# Mutations in a minibinder against an S-protein homolog from Turnera subulata

Target sequence, possibly a single domain of the protein: MNFFINHRSLLSLLALSLLLFTTTCSAKLLRVTMFNGRLRTAAMTVHCKSKINDLGPRKLKPAEEFQFEAEASTLYSCEFWLNEEESHLFDIYKPSRDKCATLGCNDNYFFWVLKQDGPCFMKWVNRDYQQICYPWN

Starting 94-residue minibinder: SAEEFRDKAIKLYDKALKKAEKTVSPENIEKGKKKIEELRKGLDELIKLKDPEERKELGKELESLIRQLAKLGVFEPEVFFKAIRINEIIVNSN

Predicted starting complex, target first:
Amino acid sequence: MNFFINHRSLLSLLALSLLLFTTTCSAKLLRVTMFNGRLRTAAMTVHCKSKINDLGPRKLKPAEEFQFEAEASTLYSCEFWLNEEESHLFDIYKPSRDKCATLGCNDNYFFWVLKQDGPCFMKWVNRDYQQICYPWN
Amino acid sequence: SAEEFRDKAIKLYDKALKKAEKTVSPENIEKGKKKIEELRKGLDELIKLKDPEERKELGKELESLIRQLAKLGVFEPEVFFKAIRINEIIVNSN
Repeated sequence: MNFFINHRSLLSLLALSLLLFTTTCSAKLLRVTMFNGRLRTAAMTVHCKSKINDLGPRKLKPAEEFQFEAEASTLYSCEFWLNEEESHLFDIYKPSRDKCATLGCNDNYFFWVLKQDGPCFMKWVNRDYQQICYPWN
Repeated sequence: SAEEFRDKAIKLYDKALKKAEKTVSPENIEKGKKKIEELRKGLDELIKLKDPEERKELGKELESLIRQLAKLGVFEPEVFFKAIRINEIIVNSN
């Protein structure tokens, strides 16, 4: 026996642990949702990634969604496969474009309806909605 | 199918109502329950209509109910966006 953690050493370890714990950043996370709103058809595959996070491919049936959390400074780009022969790349979250003050995402969320001609961002303004649609390519 | 999308919409409405009961006034919850029942009946009618113009007109009436539910606070914005788009999918499914 063996273990001497004297009172000062124990307090120092606890203080260091508390200091490390309190320096854990509480980063603001944004919720990003993509909803497959294509008419008539058809599943699509969405594959989103940042420089360090690959979220993997997700197959979305009509009226299904994929949701993830992003740090406000992190770009996420997705490849959208409308079928096996047609795909498009779109930055689903882009910090320089996607600002809550501009888009009206008051609850730190971004909601996209994926349509045949491109993704449409949905925002809530004065008890109504508006959409900002971005054509594919 | 149109029935599958109707069922998805009804599940969405039920979830939204259950969540709204925690934060929305009892008066608006009761109004919301009545409007959701009107929505369910309207969706059942919509999936049976074959004429595109009749479907479009009923679709507008159902959209109005969905907007009223959002105004009551029963449909949060995310629910509203889904409900509106599912309604459009059903209108255009034939």

The site is formed by target strands carrying F35, Y109, F111, V113, M122, W124 and Y129, together with nearby loops. Charged target residues there include R31, E65, K115 and D128. The binder meets it mainly through helix 4, with further contacts from helices 1 and 3. All structures here are predicted, and every outcome is computed from them rather than measured. Each step mutates the best design so far.

## Step 1: P77T

Binder P77, in helix 4, packs against target W124. With P77T introduced, the prediction is impaired binding.

T77 makes no steady target contact. Binder E88 gains a hydrogen bond to target Y129, but binder A70 leaves target W124 and binder E78 loses its salt bridge to target R31. The proline ring probably helps seat this part of the helix against the tryptophan.

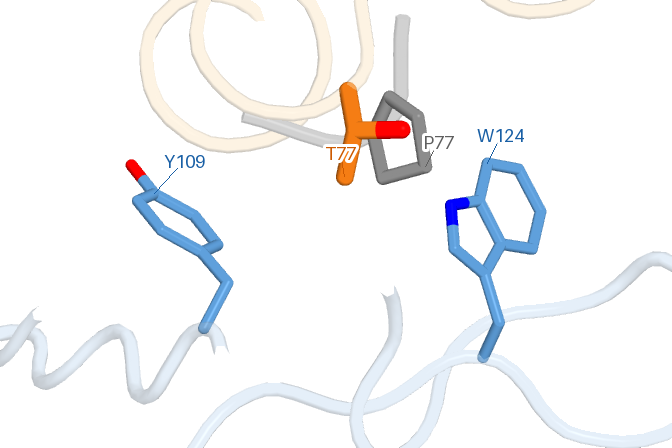
P77T beside target Y109 and W124, with the old side chain in gray, the new one in orange and target residues in blue. Each close-up shows one of several predicted models, with close polar atoms joined by dashes; the discussion ignores those that don't recur across predictions.

## Step 2: E78F

Binder E78, in helix 4, forms a salt bridge with target R31 and packs on target F111, while lying near the like-charged target E65. Judged against the starting design, the E78F variant has a looser predicted hold.

F78 packs on target Y109 and F111 and gives up the salt bridge. A large, nonpolar ring may fit poorly at this partly charged edge, even with aromatic neighbors.

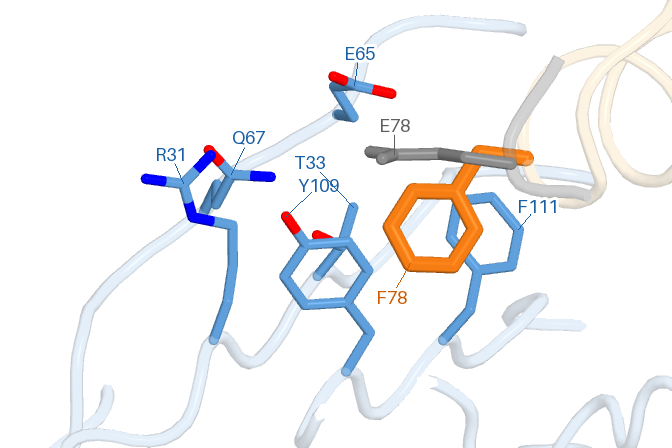
E78F with target R31, T33, E65, Q67, Y109 and F111.

## Step 3: I89T

Binder I89, late in helix 4, rests on target loop residues G37 and L39. When I89T is applied, predicted binding stays about the same, and the mutation is not kept.

T89 packs on target A63 instead. Other contacts rearrange: binder A70, for example, trades packing on target W124 for a backbone hydrogen bond to target R127. Gains and losses may balance, and position 89 appears to tolerate a smaller, more polar side chain.

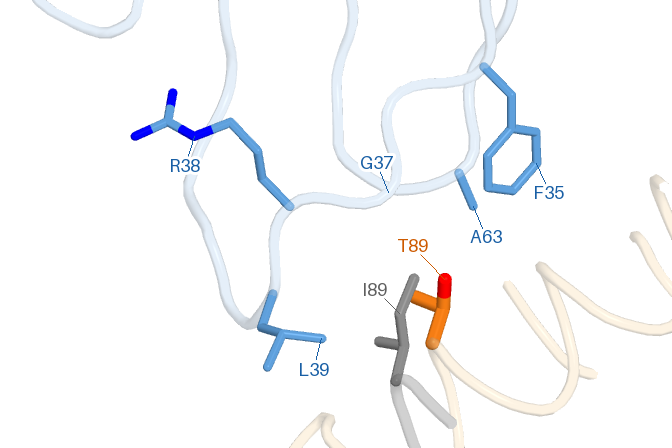
I89T with target F35, G37, R38, L39 and A63.

## Step 4: K60E

Binder K60, in helix 3, has no steady contact with the target. Introducing K60E brings no appreciable change in predicted binding, so the starting design remains the best so far.

E60 makes no steady contact either. The charge reversal is probably too far from the target to matter.

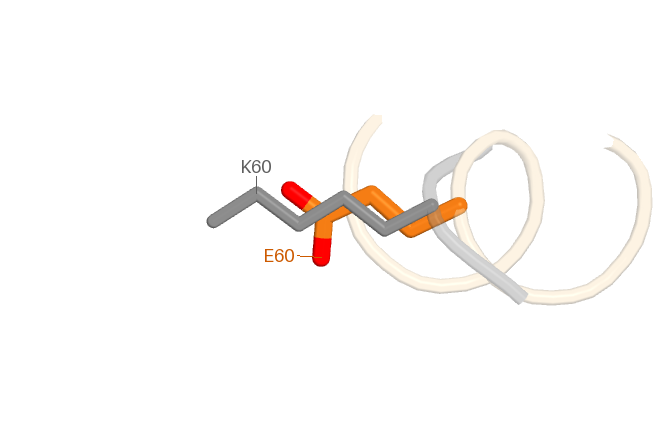
K60E, with no target residue close enough to be drawn.

## Step 5: F81W

Binder F81, in helix 4, packs among target F111, M122, K123, W124 and Y129. Compared with the starting design, the F81W variant is predicted to hold the target less firmly.

W81 retains target F111, M122 and Y129 and reaches Q130, but loses K123 and W124. Binder R67 also stops packing on target Y129, and binder A70 on target W124. The larger indole seems to fit this pocket less well than a phenyl ring and to disturb its neighbors.

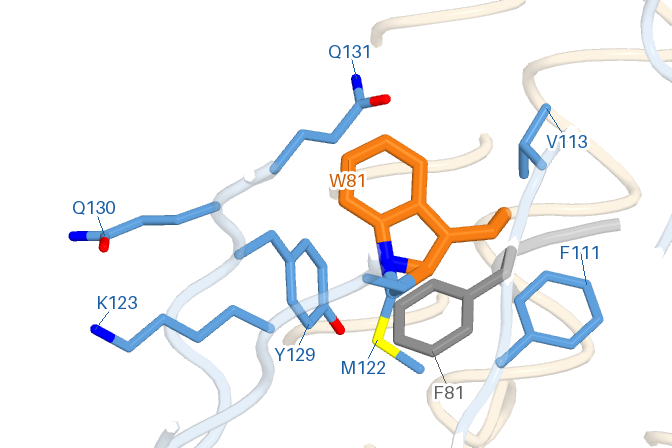
F81W with target F111, V113, M122, K123, Y129, Q130 and Q131.

## Step 6: K82L

Binder K82, in helix 4, packs on target F35 and F111 and forms a salt bridge with target E65. When K82L is applied, binding is expected to weaken greatly.

The variant cannot be placed on the target with confidence, so its contacts are unknown. Lysine probably suits this spot because its carbon chain lies against the rings while its amine reaches the acid. Leucine supplies only the nonpolar part.

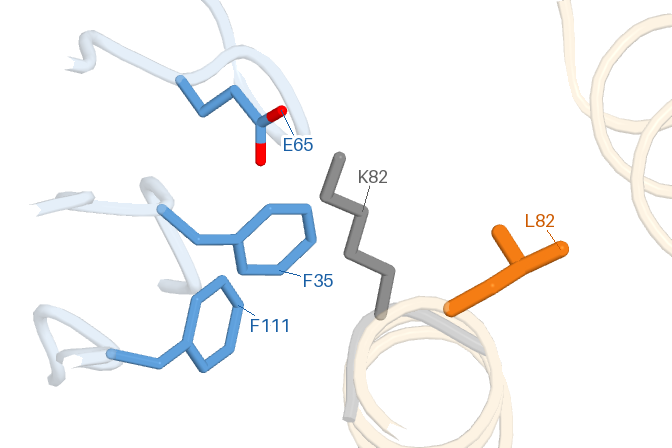
K82L with target F35, E65 and F111.

## Step 7: A70P

Binder A70, in helix 3, packs on target W124. With A70P introduced, predicted binding improves, and this variant becomes the best design so far.

P70 packs on the same tryptophan, so the contacts alone do not explain the gain. The compact ring may lie more snugly on the indole, or restrict the backbone to a favorable shape. Proline often disrupts helices, so the benefit is probably specific to this location.

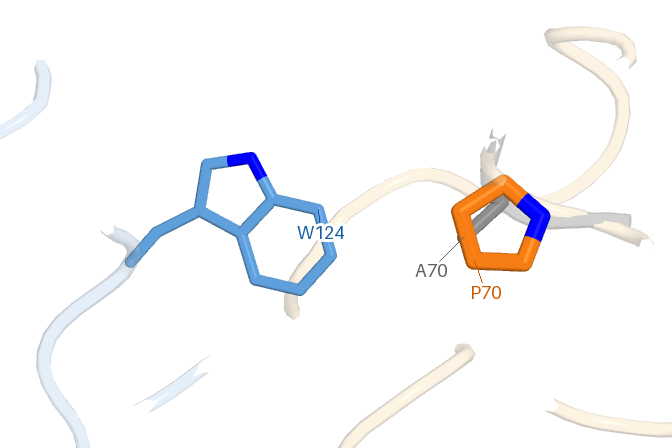
A70P with target W124.

## Step 8: F81L

In the A70P design, binder F81 contacts target F111, M122, W124 and Y129. Judged against that design, the F81L variant has a far looser predicted hold.

No reliable binding arrangement emerges. Leucine is hydrophobic, but it is smaller than phenylalanine and lacks a flat face. Together with F81W, this suggests that the pocket selects for size and shape as well as nonpolar character.

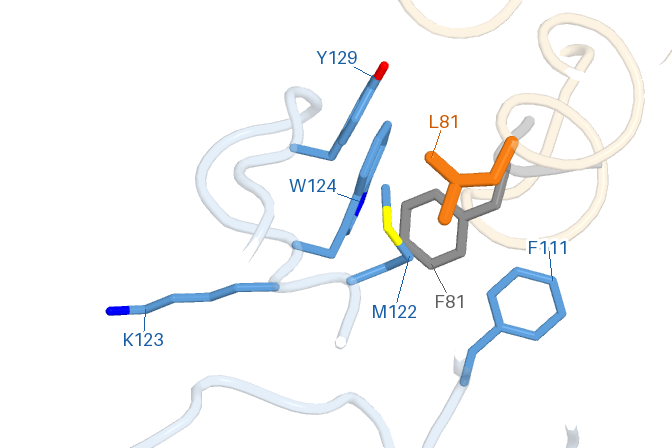
F81L with target F111, M122, K123, W124 and Y129.

## Step 9: F80K

Binder F80, in helix 4, lies against target W124 and Y129. When F80K is applied, the modelled interaction weakens sharply.

K80 forms a salt bridge with target D128, while binder R67 loses its own bridge to that residue and binder P70 leaves target W124. New contacts appear, including a salt bridge from binder K8 to target E64, but do not compensate. The lysine appears to sacrifice aromatic packing only to compete for an acid that already has a partner.

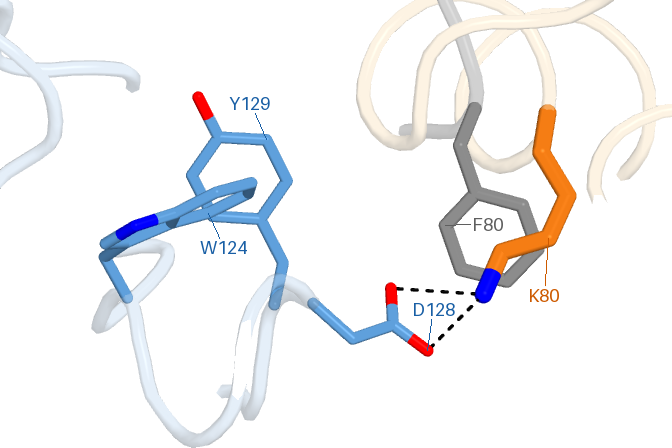
F80K with target W124, D128 and Y129.

## Step 10: F81Q

F81Q places a polar amide where the binder's phenyl ring meets target F111, M122, W124 and Y129. The prediction is a large impairment of binding.

Q81 still packs on target F111, M122 and Y129 and adds a hydrogen bond to the M122 backbone, but no longer touches W124. That bond probably cannot repay the loss of the ring and the cost of burying a polar group. Every replacement tried here loses either the W124 contact or a confident placement altogether.

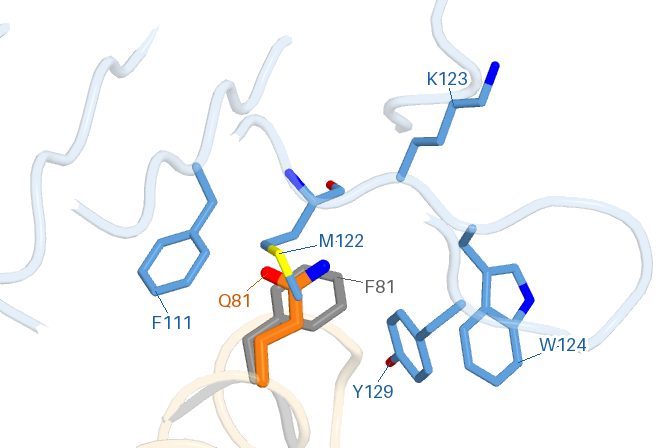
F81Q with target F111, M122, K123, W124 and Y129.

## Step 11: N92Q

Binder N92, near the end of helix 4, touches target L39. Against the best design so far, the predicted hold of the N92Q variant is neither firmer nor looser, and N92 stays.

Q92 also packs on target L39. Lengthening the side chain by a methylene preserves the amide chemistry, and this peripheral position seems to have room for either residue.

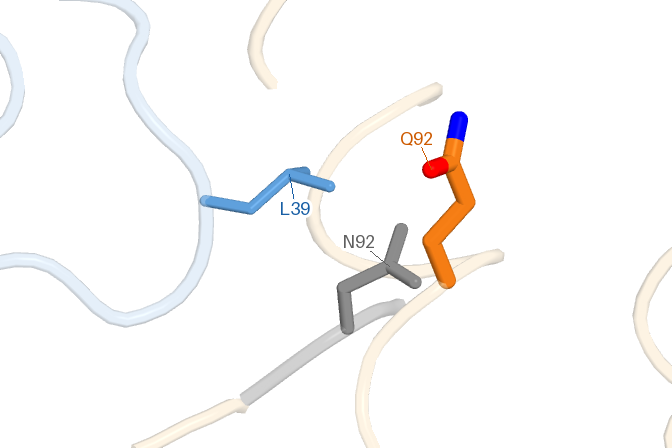
N92Q with target L39.

## Step 12: P77N

P77N replaces the helix 4 proline that rests on target W124 with an asparagine. When it is applied, binding is expected to weaken.

N77 forms a hydrogen bond with target Y109, but neither it nor binder P70 packs on target W124. As with P77T, a small polar residue at 77 loosens the binder's contact with the tryptophan from both helices. This supports a role for P77 in positioning the region.

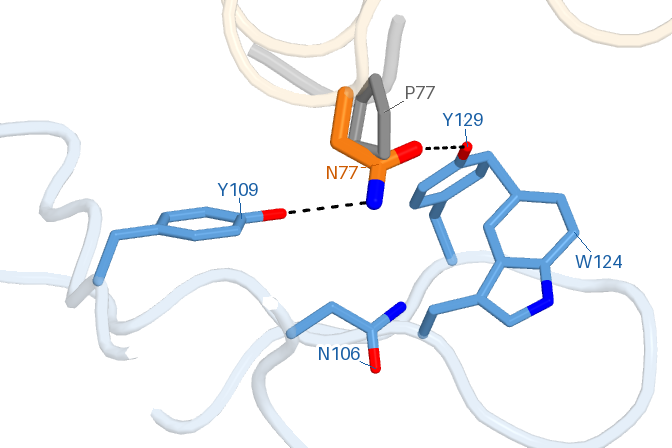
P77N with target N106, Y109, W124 and Y129.

## Step 13: E88L

Binder E88, in helix 4, only grazes target L39. With E88L introduced, predicted binding is greatly impaired.

L88 has no steady target contact, and the binder shifts on the target. Binder F5 loses target T41 and P62, and binder E78 loses target Y109. The slight original contact does not explain so large an effect. The glutamate may help set the binder's orientation, perhaps through its charge.

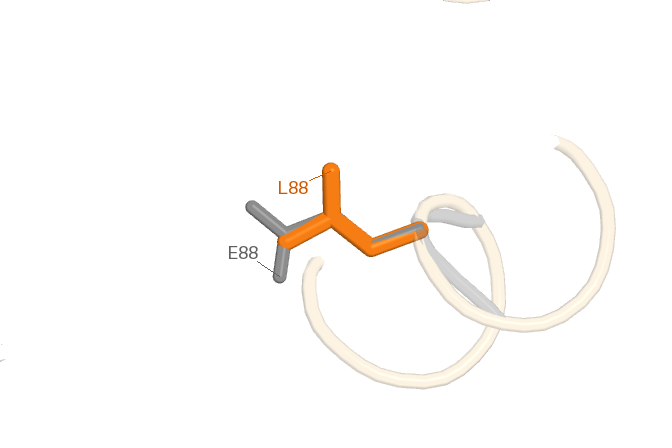
E88L, with the old binder laid onto the new pose and no target residue close enough to be drawn.

## Step 14: Q68E

Binder Q68, in helix 3, has no steady contact with the target. Judged against the A70P design, the Q68E variant has a firmer predicted hold. It becomes the best design so far, carrying both mutations.

E68 makes no steady contact either, so direct interactions do not account for the gain. The added negative charge might stabilize the binder's own helix or act on the target at a distance.

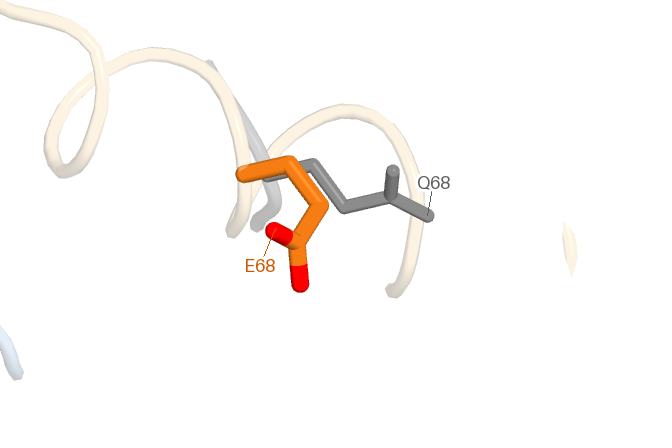
Q68E, with no target residue close enough to be drawn.

## Step 15: P70Y

Binder P70, carried forward from step 7, packs on target W124. When P70Y is applied, the computed interaction becomes much weaker.

The prediction settles on no trustworthy placement. Alanine and proline both fit here, so tyrosine is probably too bulky for the space beside the tryptophan. It also removes any backbone restraint that proline provides.

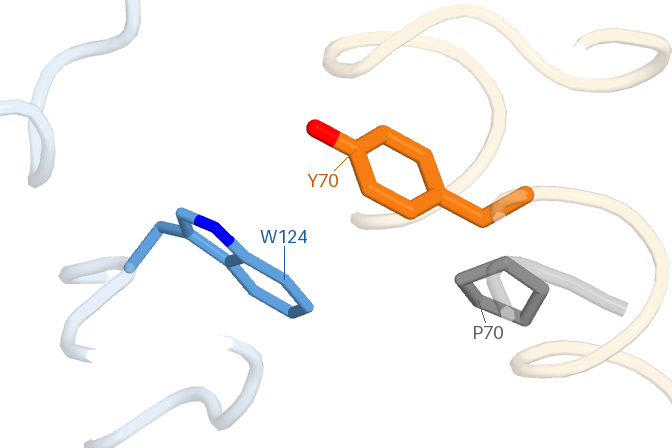
P70Y with target W124.

## Step 16: K82L

K82L is now made in the design carrying A70P and Q68E, where binder K82 still packs on target F35 and F111 and pairs with target E65. The prediction is a severe loss of binding.

As in step 6, no confident complex results. The same outcome in both backgrounds strengthens the inference that this position needs a positive charge as well as a carbon chain.

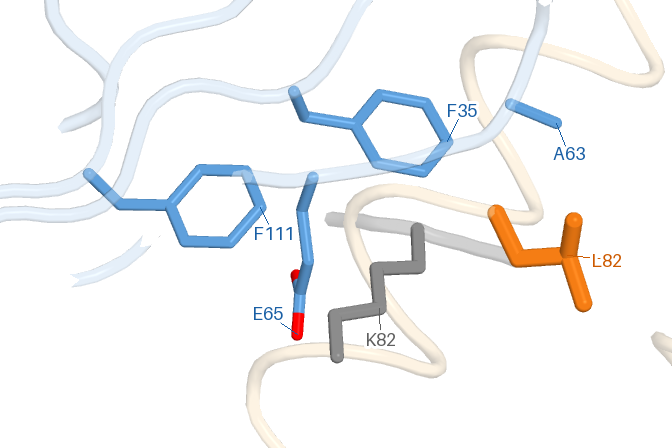
K82L with target F35, A63, E65 and F111, the variant laid onto the earlier design's pose.

## Step 17: R85I

Binder R85, in helix 4, packs on target F35, G37, V113 and K115 and forms a hydrogen bond with the G37 backbone. Its positive charge lies close to that of K115. Compared with the best design so far, the R85I variant is predicted to hold more firmly, and R85I is carried forward with A70P and Q68E.

I85 packs on target F35 and V113. Binder K71 gains a backbone hydrogen bond to target R127, binder P77 reaches target Y109, and binder F80 reaches target D128, while binder I89 leaves target G37. Isoleucine probably suits the nonpolar patch and relieves repulsion from target K115, outweighing the lost hydrogen bond.

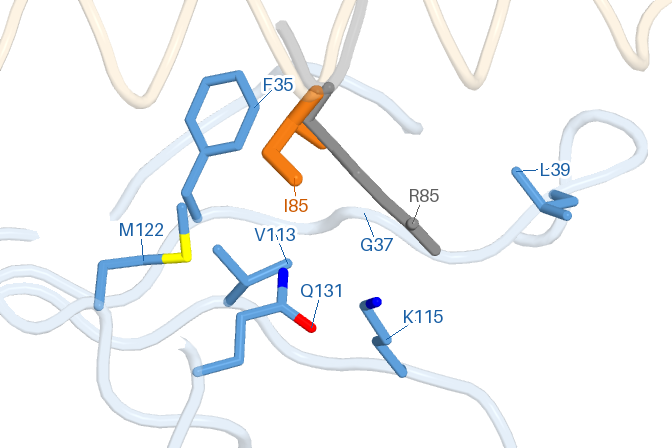
R85I with target F35, G37, L39, V113, K115, M122 and Q131.

## Step 18: R67Y

Binder R67, in helix 3, forms a salt bridge with target D128. When R67Y is applied, predicted binding weakens.

Y67 packs on target Y129, and binder F81 picks up target K123. The salt bridge is gone, however, along with the contacts that binder K71, P77 and F80 gain in step 17. The charge pair may hold this side of the interface in place better than ring packing can.

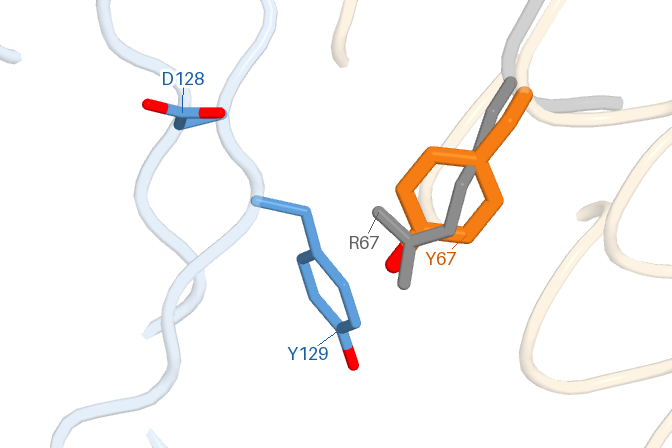
R67Y with target D128 and Y129.

## Step 19: E78T

Binder E78 pairs with target R31 and packs on target F111. With E78T introduced, predicted binding is essentially unchanged, and the mutation is not adopted.

T78 packs on target Y109 and F111 and lacks the salt bridge, just as F78 does in step 2. The bridge therefore appears dispensable, at least in this background. The penalty for phenylalanine more likely reflects its bulk or nonpolar character, although the two mutations are made in different designs.

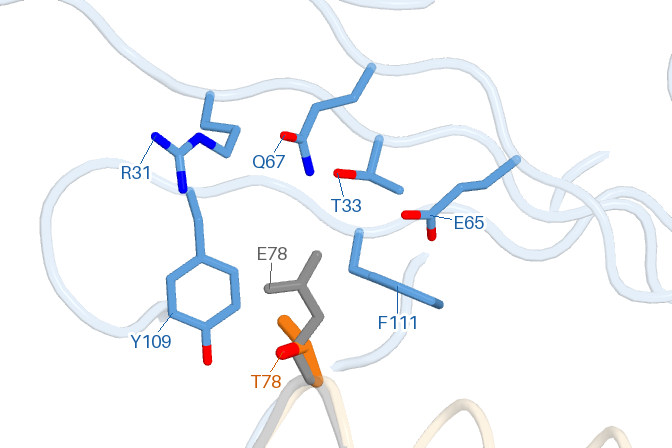
E78T with target R31, T33, E65, Q67, Y109 and F111.

## Final design

The best design overall is the step 17 variant, carrying Q68E, A70P and R85I: SAEEFRDKAIKLYDKALKKAEKTVSPENIEKGKKKIEELRKGLDELIKLKDPEERKELGKELESLIRELPKLGVFEPEVFFKAIIINEIIVNSN

Its interface is modelled with confidence, and its predicted binding is far better than that of the starting design.

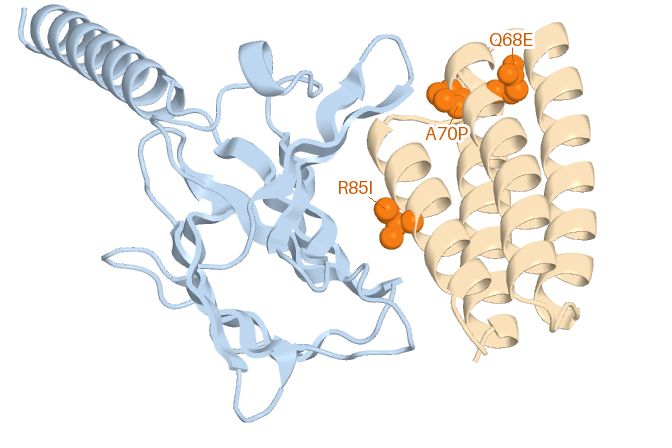
The final complex, with the target in pale blue, the binder in pale orange and the side chains that differ from the start as orange spheres.

## What the target wants from a binder

The predictions favor a helix that lays well-fitted nonpolar side chains on the target's aromatic strands. Binder position 81 calls for phenylalanine among target F111, M122, W124 and Y129, with larger, smaller and polar replacements all disfavored. Binder F80 covers target W124 and Y129, prolines at binder 70 and 77 suit target W124, and isoleucine at binder 85 suits target F35 and V113.

Positive charge is favored where it meets an acid: binder K82 at target E65, and binder R67 at target D128. Glutamate is preferred at binder 68 and 88, for reasons the contacts leave open. Binder positions 60, 78, 89 and 92 tolerate E60, T78, T89 and Q92, respectively.

The predictions argue against bulky rings at binder 70 and 78, small polar residues at 77, and arginine at 85 beside target K115. They also disfavor trading established ring packing for a new hydrogen bond or salt bridge, as in F81Q and F80K.